Designing a minibinder for a TIGR02449 family protein

The binder covers a long stripe of a helix in the target, a TIGR02449 family protein from Pseudomonadota, along with the loop that follows it. This surface runs from a mixed patch of charged and nonpolar side chains, through a glutamine-rich middle, to a stretch of alanines and leucines. The binder has 88 residues in two helices, and its second helix makes most of the contacts.

Target sequence: MHSELDALDQKLAQLVQLTQRLRAENLQLRQEVAAAVSQQRKSQDKVNEAAQRLEKLLSQLPEDAQ

Starting binder: GEEEEEEEEEEELREVREEVSELAEEYIELQQEKTEISEQIAEIVSSGSDDPEDLRRLRELLERLAEVQEKILDILMEMIEIVSEALA

Co-folded model of the target and the binder:
């Protein structure tokens, strides 16, 4: 009976499709992580620049004690 | 007189220092949260894992880190504005 072989072939095709989708999803997720890392670095640079500006400004305030 | 002007200037500086101090307390709390998130990120990165669950967790942590950093930047810009106005 070829119907049993046809059912097996169909399940194998589904497993191949699933594997290909999982590999594509893994690649997309790696790309999303890389983009988030890049954005985090840009945000950290902005924070560092603001912190340096603040430190300079604070040093310009008159102090209470001599 | 001149003594009264000096007292007013000292009071204004005290108010500036108080406003900046309140913002600095929030800044310190956010810096602690940032450190905790960064440690979790470092653990995943150092493991070298490419497992999808670890990558999803890493993405979530990076998104939270970005949110915390935006709050830190907002607080720093507020302090910059306050101090800059006091110096003007």
């Amino acid at each position: 009976m070829h119907s049993e072989l046809d059912a097996l072939d169909q399940k194998l095709a589904q497993l191949v499709q699933l594997t290909q989708r999982l590999r594509a999803e893994n690649l997309q997720l790696r790309q999303e992580v890389a983009a988030a890392v890049s954005q985090q670095r840009k945000s950290q640079d902005k924070v560092n620049e603001a912190a340096q500006r603040l430190e300079k400004l604070l040093s310009q305030l008159p102090e209470d004690a001599q | 007189g001149e003594e009264e002007e000096e007292e007013e200037e000292e009071e204004e500086l005290r108010e500036v220092r108080e406003e900046v101090s309140e913002l600095a307390e929030e800044y310190i709390e956010l810096q602690q949260e940032k450190t905790e998130i960064s440690e979790q990120i470092a653990e995943i990165v150092s493991s070298g894992s490419d497992d999808p669950e670890d990558l999803r967790r890493l993405r979530e942590l990076l998104e939270r880190l970005a949110e915390v950093q935006e709050k830190i930047l907002d607080i720093l810009m507020e302090m910059i504005e306050i101090v800059s106005e006091a110096l003007a």

All structures and outcomes here are computed, and no experiment backs the statements about binding. Each variant is built on and compared with the baseline, the best design so far. Residues belong to the binder unless marked as the target's.

1. What happens when three leucines become aromatic, in L13F+L73Y+L87F? Result: predicted affinity is essentially unchanged, and the starting design remains the baseline. In the first helix, F13 adds target L61 to the existing contact with target P62. In the second, Y73 keeps target K46 and V47 and reaches target A50, while F87 keeps target Q60 and L61 but loses target L57. The rings seem to fit without offering a net advantage.

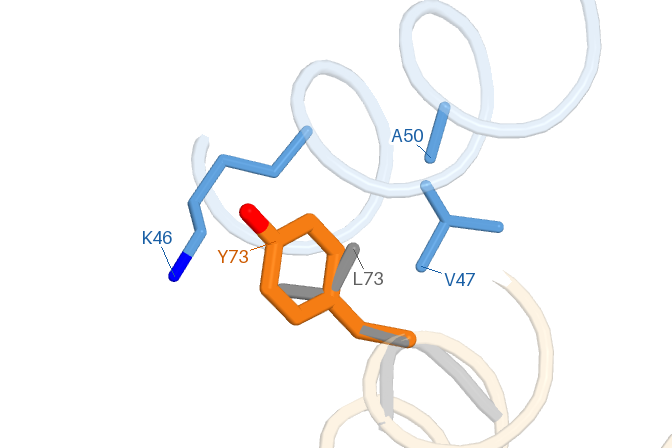
L73Y beside target K46, V47 and A50, with the old side chain in gray, the new one in orange and target residues in blue. Throughout, dashed lines are the polar contacts of just the one model drawn; some don't hold up in repeat predictions, and the text doesn't count them.

2. How do the conservative substitutions L13V+D50E+L58I fare? Result: the variant comes out level in the prediction and is not kept. V13 and I58 touch target P62 and V33 respectively, as the leucines did. In the loop between the helices, E50 preserves the aspartate's salt bridge to target R30 but loses its backbone hydrogen bond to target N26. R17 gains a contact with target L61.

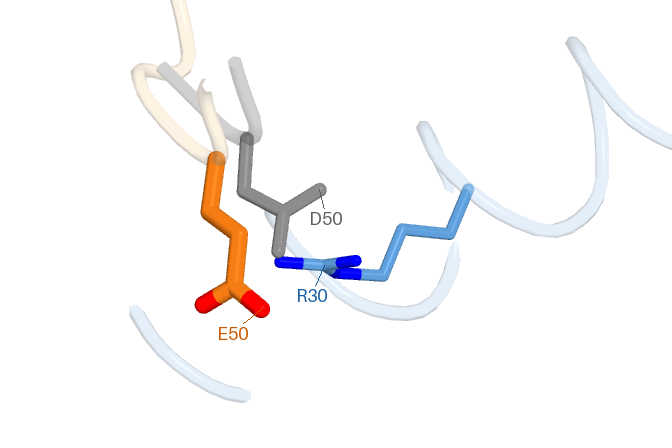
D50E beside target R30.

3. What does V83M, near the end of the second helix, do? Result: it is predicted to diminish binding, so the baseline stands. Valine lies against target L57 and L61, and the longer methionine adds target L58, while L13 loses target P62. These contacts do not clearly explain the decline, though a flexible methionine may cost more to hold in place.

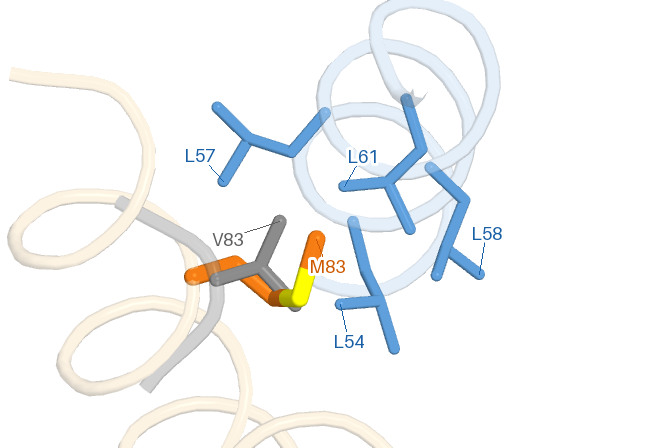
V83M among target L54, L57, L58 and L61.

4. How does the same region respond to I80K+A86D+L87N? Result: the variant is far less likely to bind, by the model, and is dropped. In the baseline, I80 sits among target A50, R53, L54 and L57, A86 grazes target L61, and L87 covers target L57, Q60 and L61. The variant cannot be placed reliably, so its contacts are unknown. Putting charged and polar groups against a largely nonpolar patch is a plausible cause, but no single substitution can be blamed.

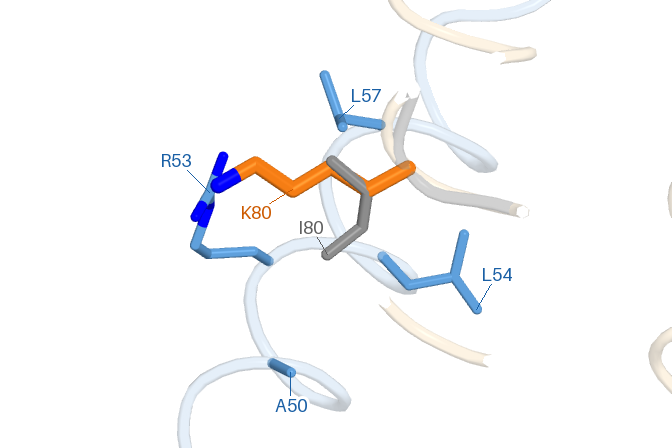
I80K with target A50, R53, L54 and L57, the variant overlaid on the earlier design's pose.

5. Where does D50E+P52Y+L73I leave the design? Result: predicted affinity decreases, and the baseline is retained. E50 again keeps the salt bridge to target R30 and loses the bond to target N26. At the start of the second helix, proline only brushes target N26 and L29, whereas Y52 rests on target E25 and L29. I73 keeps the leucine's partners. Elsewhere L55 gains target R30, but R17 loses its salt bridge to target D64 and Q69 stops packing against target Q44. The cause cannot be singled out.

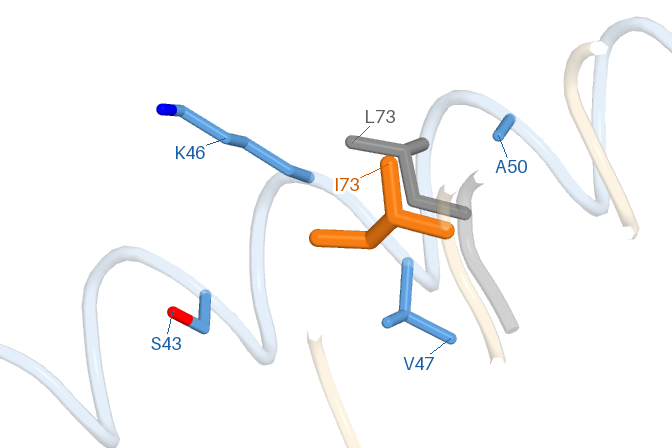
L73I near target S43, K46, V47 and A50.

6. What follows from L55R+R59K+I80L, all in the second helix? Result: this is expected to be a much weaker binder and is discarded. L55 lies on target L29, but R55 gives that up and brings its positive charge close to target R30. K59 touches target E32 without the arginine's salt bridge or its contact with target L29. L80 keeps all of the isoleucine's partners. Repulsion and lost packing could both contribute, although a poorer fit at position 80 is not excluded.

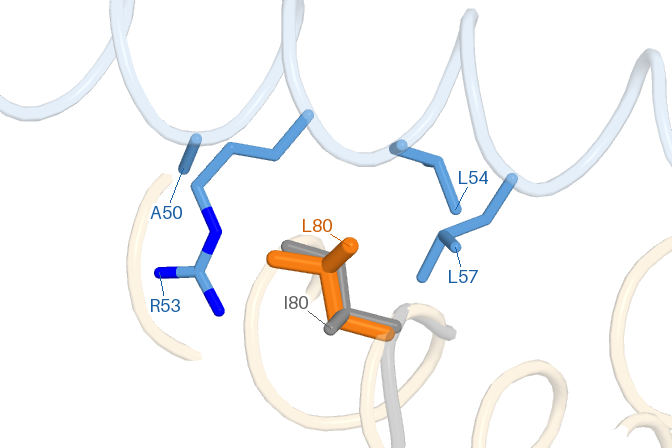
I80L among target A50, R53, L54 and L57.

7. How does R17Q+L76I+L87N compare? Result: it comes out behind in the prediction, leaving the baseline in place. Q17 loses both the arginine's hydrogen bond to the backbone of target P62 and its salt bridge to target D64. I76 keeps target A50 and A51 but trades target V47 for target L54. N87 only skims the target leucines that L87 covered. With L13 also leaving target P62, the binder's hold on this end of the site appears looser.

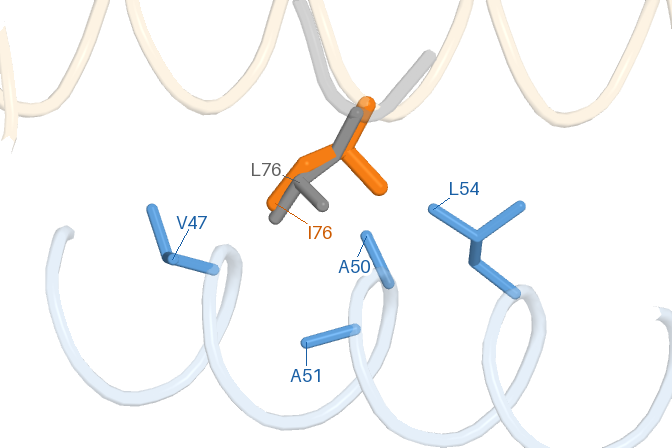
L76I near target V47, A50, A51 and L54.

8. What is the effect of L62R+L65I+I80V along the second helix? Result: the combination is predicted to diminish binding and is set aside. R62 keeps the leucine's contacts with target A36 and V37 and adds a hydrogen bond to target Q40, and I65 still touches that glutamine. The smaller V80 no longer reaches target A50. Thinner packing there, or a charge beside nonpolar residues at position 62, may outweigh the new bond.

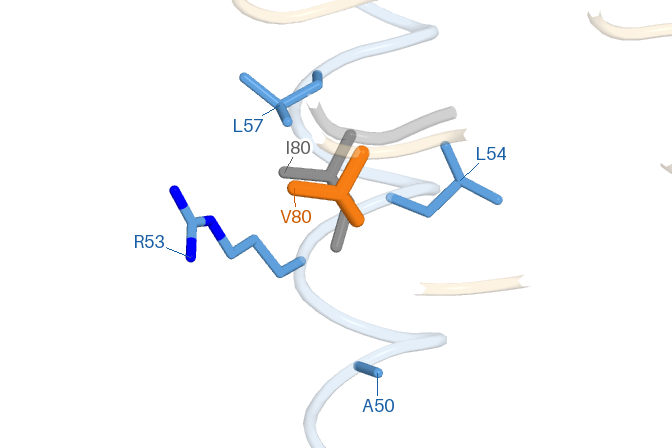
I80V with target A50, R53, L54 and L57.

9. Does S49T, in the binder's loop, make a difference? Result: predicted binding holds steady, as does the baseline. Neither serine nor threonine makes a lasting contact with the target, so the extra methyl group presumably has nothing to act on.

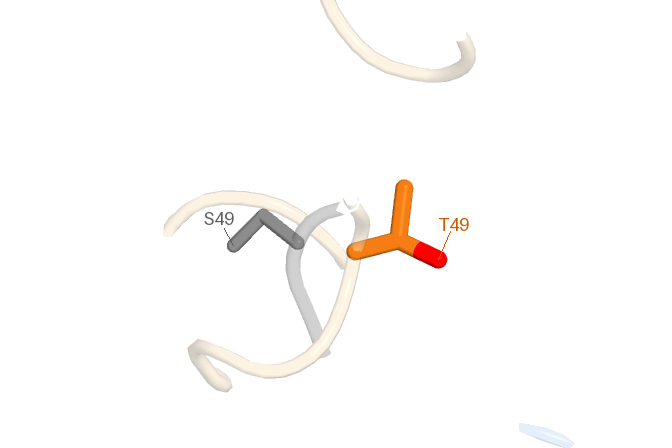
S49T, with no target residue close enough to be drawn.

10. What comes of D50E+D51S+A66V? Result: predicted affinity increases, and this variant becomes the baseline. In mid-helix, A66 has no stable partner, whereas the larger V66 lies against target Q39 and Q40. Nearby, L62 also reaches target Q40, and Q69 gains a hydrogen bond to that residue's backbone while losing one to target Q44. E50 keeps the salt bridge to target R30, and position 51 stays out of contact. L55 gains target V33, and R17 loses its bridge to target D64. Closer packing around the glutamines is an attractive explanation, but the three substitutions share the credit.

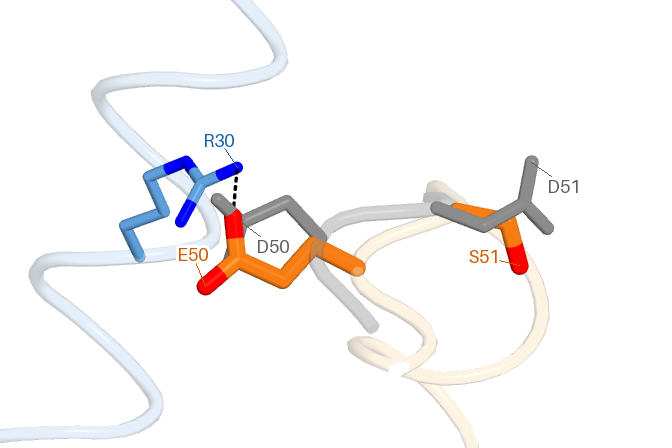
D50E and D51S near target R30.

11. How does V83L do on this baseline? Result: the prediction rates it about the same, and it is not adopted. Like methionine, leucine adds target L58 to target L57 and L61, while L76 loses target V47. Reaching target L58 has not brought a gain with either side chain.

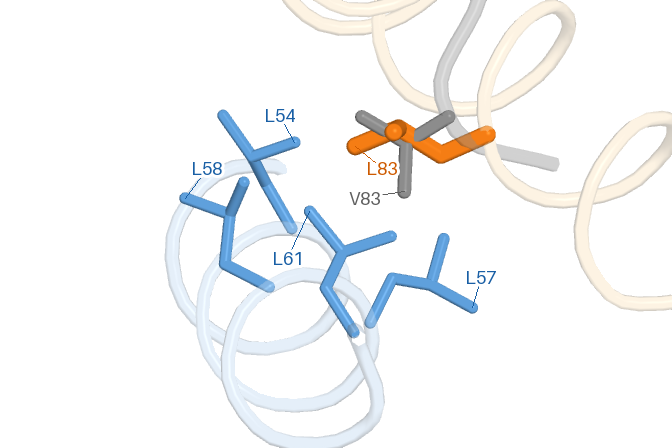
V83L among target L54, L57, L58 and L61.

12. What does S49T do now that the loop carries E50 and S51? Result: the variant is about as likely to bind, by the model, and the baseline stays. Position 49 still has no regular partner. E50 packs less against target R30 but keeps its salt bridge.

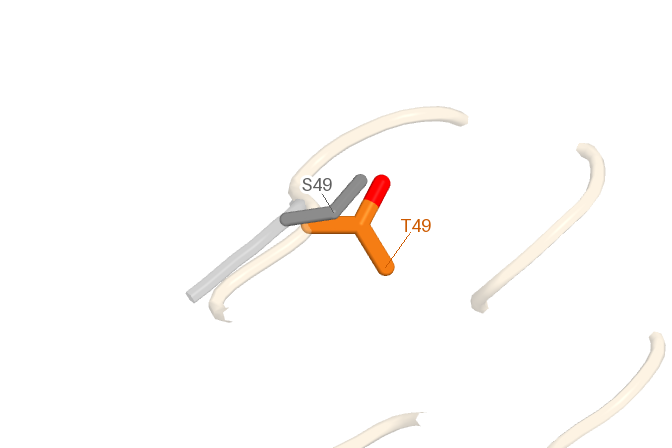
S49T in the altered loop, with no target residue within drawing range.

13. What about L55K, early in the second helix? Result: it is expected to be a weaker binder and is rejected. The leucine touches target L29 and V33. Lysine keeps the first, loses the second and forms a hydrogen bond to target N26, but its charge sits near target R30, and E50 loses its packing and salt bridge with that arginine. Together with variant 6, this suggests that positive charge suits position 55 poorly.

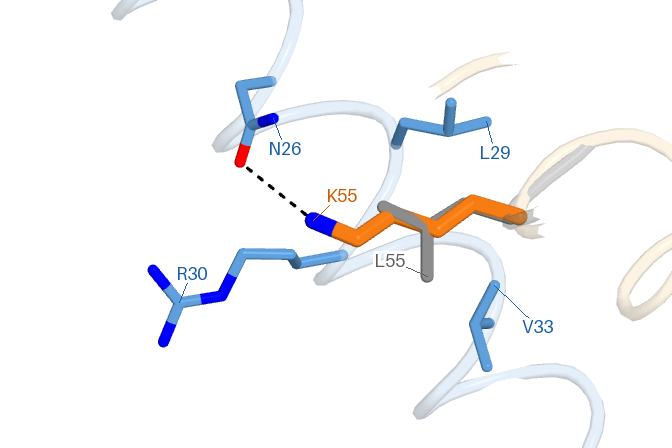
L55K near target N26, L29, R30 and V33.

14. How does R59K behave alone? Result: predicted affinity barely moves, so arginine stays. Lysine preserves the salt bridge to target E32 and also lies against that residue. Either positive side chain seems to serve, which hints that R59K was not the main problem in variant 6, though that baseline was different.

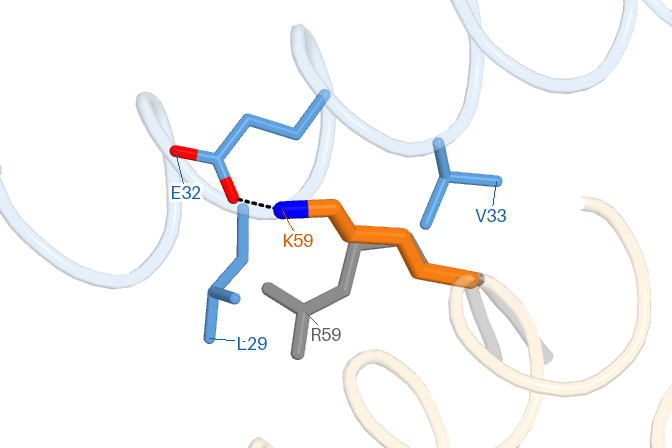
R59K near target L29, E32 and V33.

15. What happens at the start of the second helix with P52N? Result: it is predicted to boost binding, and joins D50E+D51S+A66V in the baseline. Where proline only grazes target N26 and L29, asparagine contacts both, reaches target E25 and hydrogen-bonds to target N26. R56 also gains a salt bridge to target E25. The gain belongs to this one substitution, probably because a small amide can make a polar bond that proline's ring cannot.

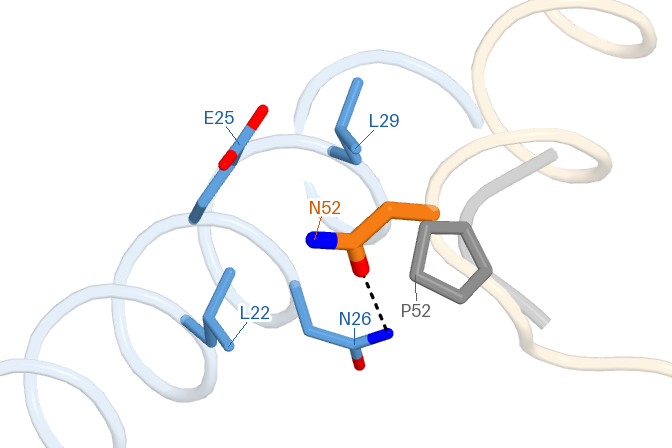
P52N near target L22, E25, N26 and L29.

16. What does S49T+M77L+V83L bring? Result: the variant draws level in the prediction and is not carried forward. T49 now brushes target R30, and L77 grazes target A50 and R53, where methionine grazed only the alanine. L83 again adds target L58, while L87 loses target L57. These marginal contacts seem to count for little.

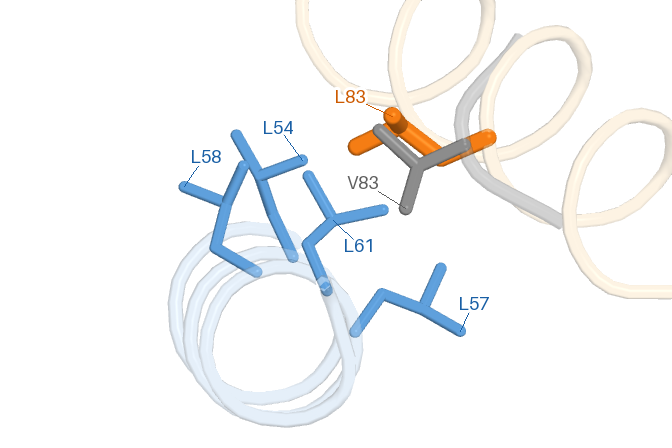
V83L beside target L54, L57, L58 and L61.

17. Does L13I, in the first helix, matter? Result: expected binding strength is much the same, and leucine remains. Isoleucine rests on target P62 just as leucine does, so the contact appears indifferent to where the side chain branches.

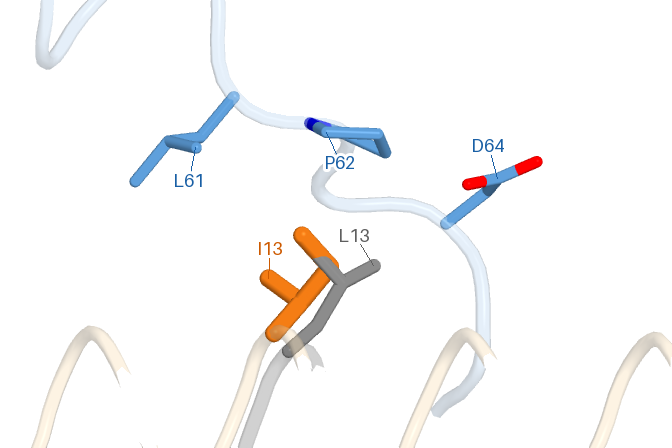
L13I near target L61, P62 and D64.

18. What if the same position takes a charge, with L13E? Result: predicted affinity is again about unchanged, and the baseline is kept. Glutamate loses the contact with target P62, while V83 picks up target L58. The packing at position 13 therefore seems dispensable.

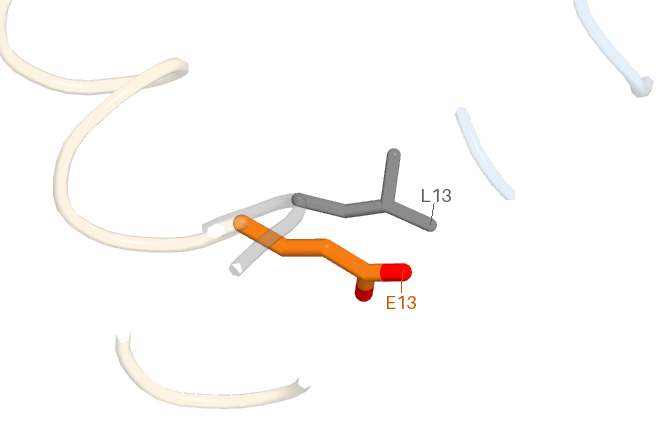
L13E, with the old binder overlaid on the new pose and no target residue close enough to be drawn.

19. How do L13I+S49T+V83L act together? Result: the variant comes out neither ahead nor behind in the prediction, and the baseline holds. I13 loses steady contact with target P62, T49 gains a backbone hydrogen bond to target R30, and L83 reaches target L58. Substitutions that were neutral separately remain neutral together.

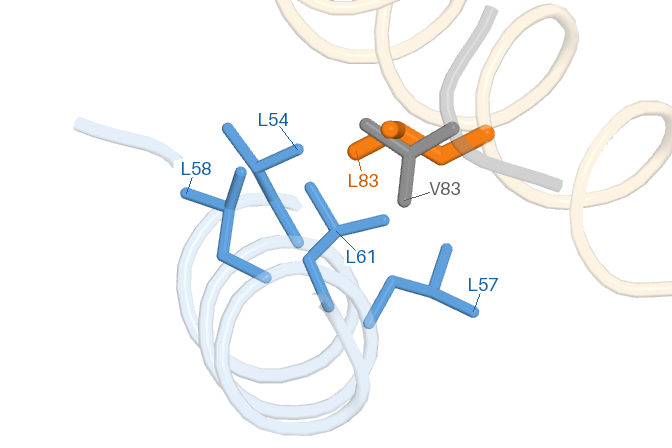
V83L with target L54, L57, L58 and L61.

The best design is variant 15, which carries D50E+D51S+P52N+A66V. It is expected to be a much stronger binder than the starting design, and its interface is modelled with confidence.

Final binder: GEEEEEEEEEEELREVREEVSELAEEYIELQQEKTEISEQIAEIVSSGSESNEDLRRLRELLERLVEVQEKILDILMEMIEIVSEALA

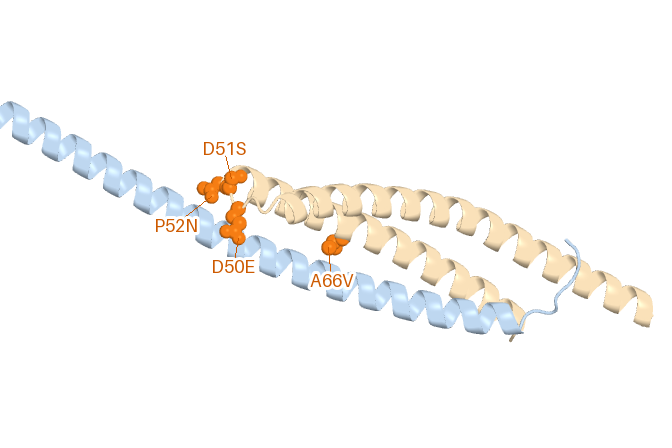
The whole final complex, with the target in pale blue, the binder in pale orange and side chains that differ from the start as orange spheres.

The predictions favor a long helix whose side chains match each stretch of the target. At the charged end, they favor an acidic residue at position 50 facing target R30, asparagine at 52 bonding to target N26, and leucine at 55 on target L29. R56 pairs with target E25, and either arginine or lysine at 59 pairs with target E32. In the middle, the preferred design sets L62, L65 and V66 around target Q40, with Q69 and E70 supplying hydrogen bonds to target S43. Farther along, nonpolar I72, L73, L76, M79, I80, V83 and L87 cover the stripe from target V47 to target L61.

The predictions disfavor positive charge at position 55 and methionine at 83. They also caution against polar residues at 80 and 87, and every variant that replaced I80 fell behind, although those substitutions always came with others. Positions 13 and 49 offer little predicted gain, and an added contact, such as the one to target L58, does not by itself raise predicted affinity.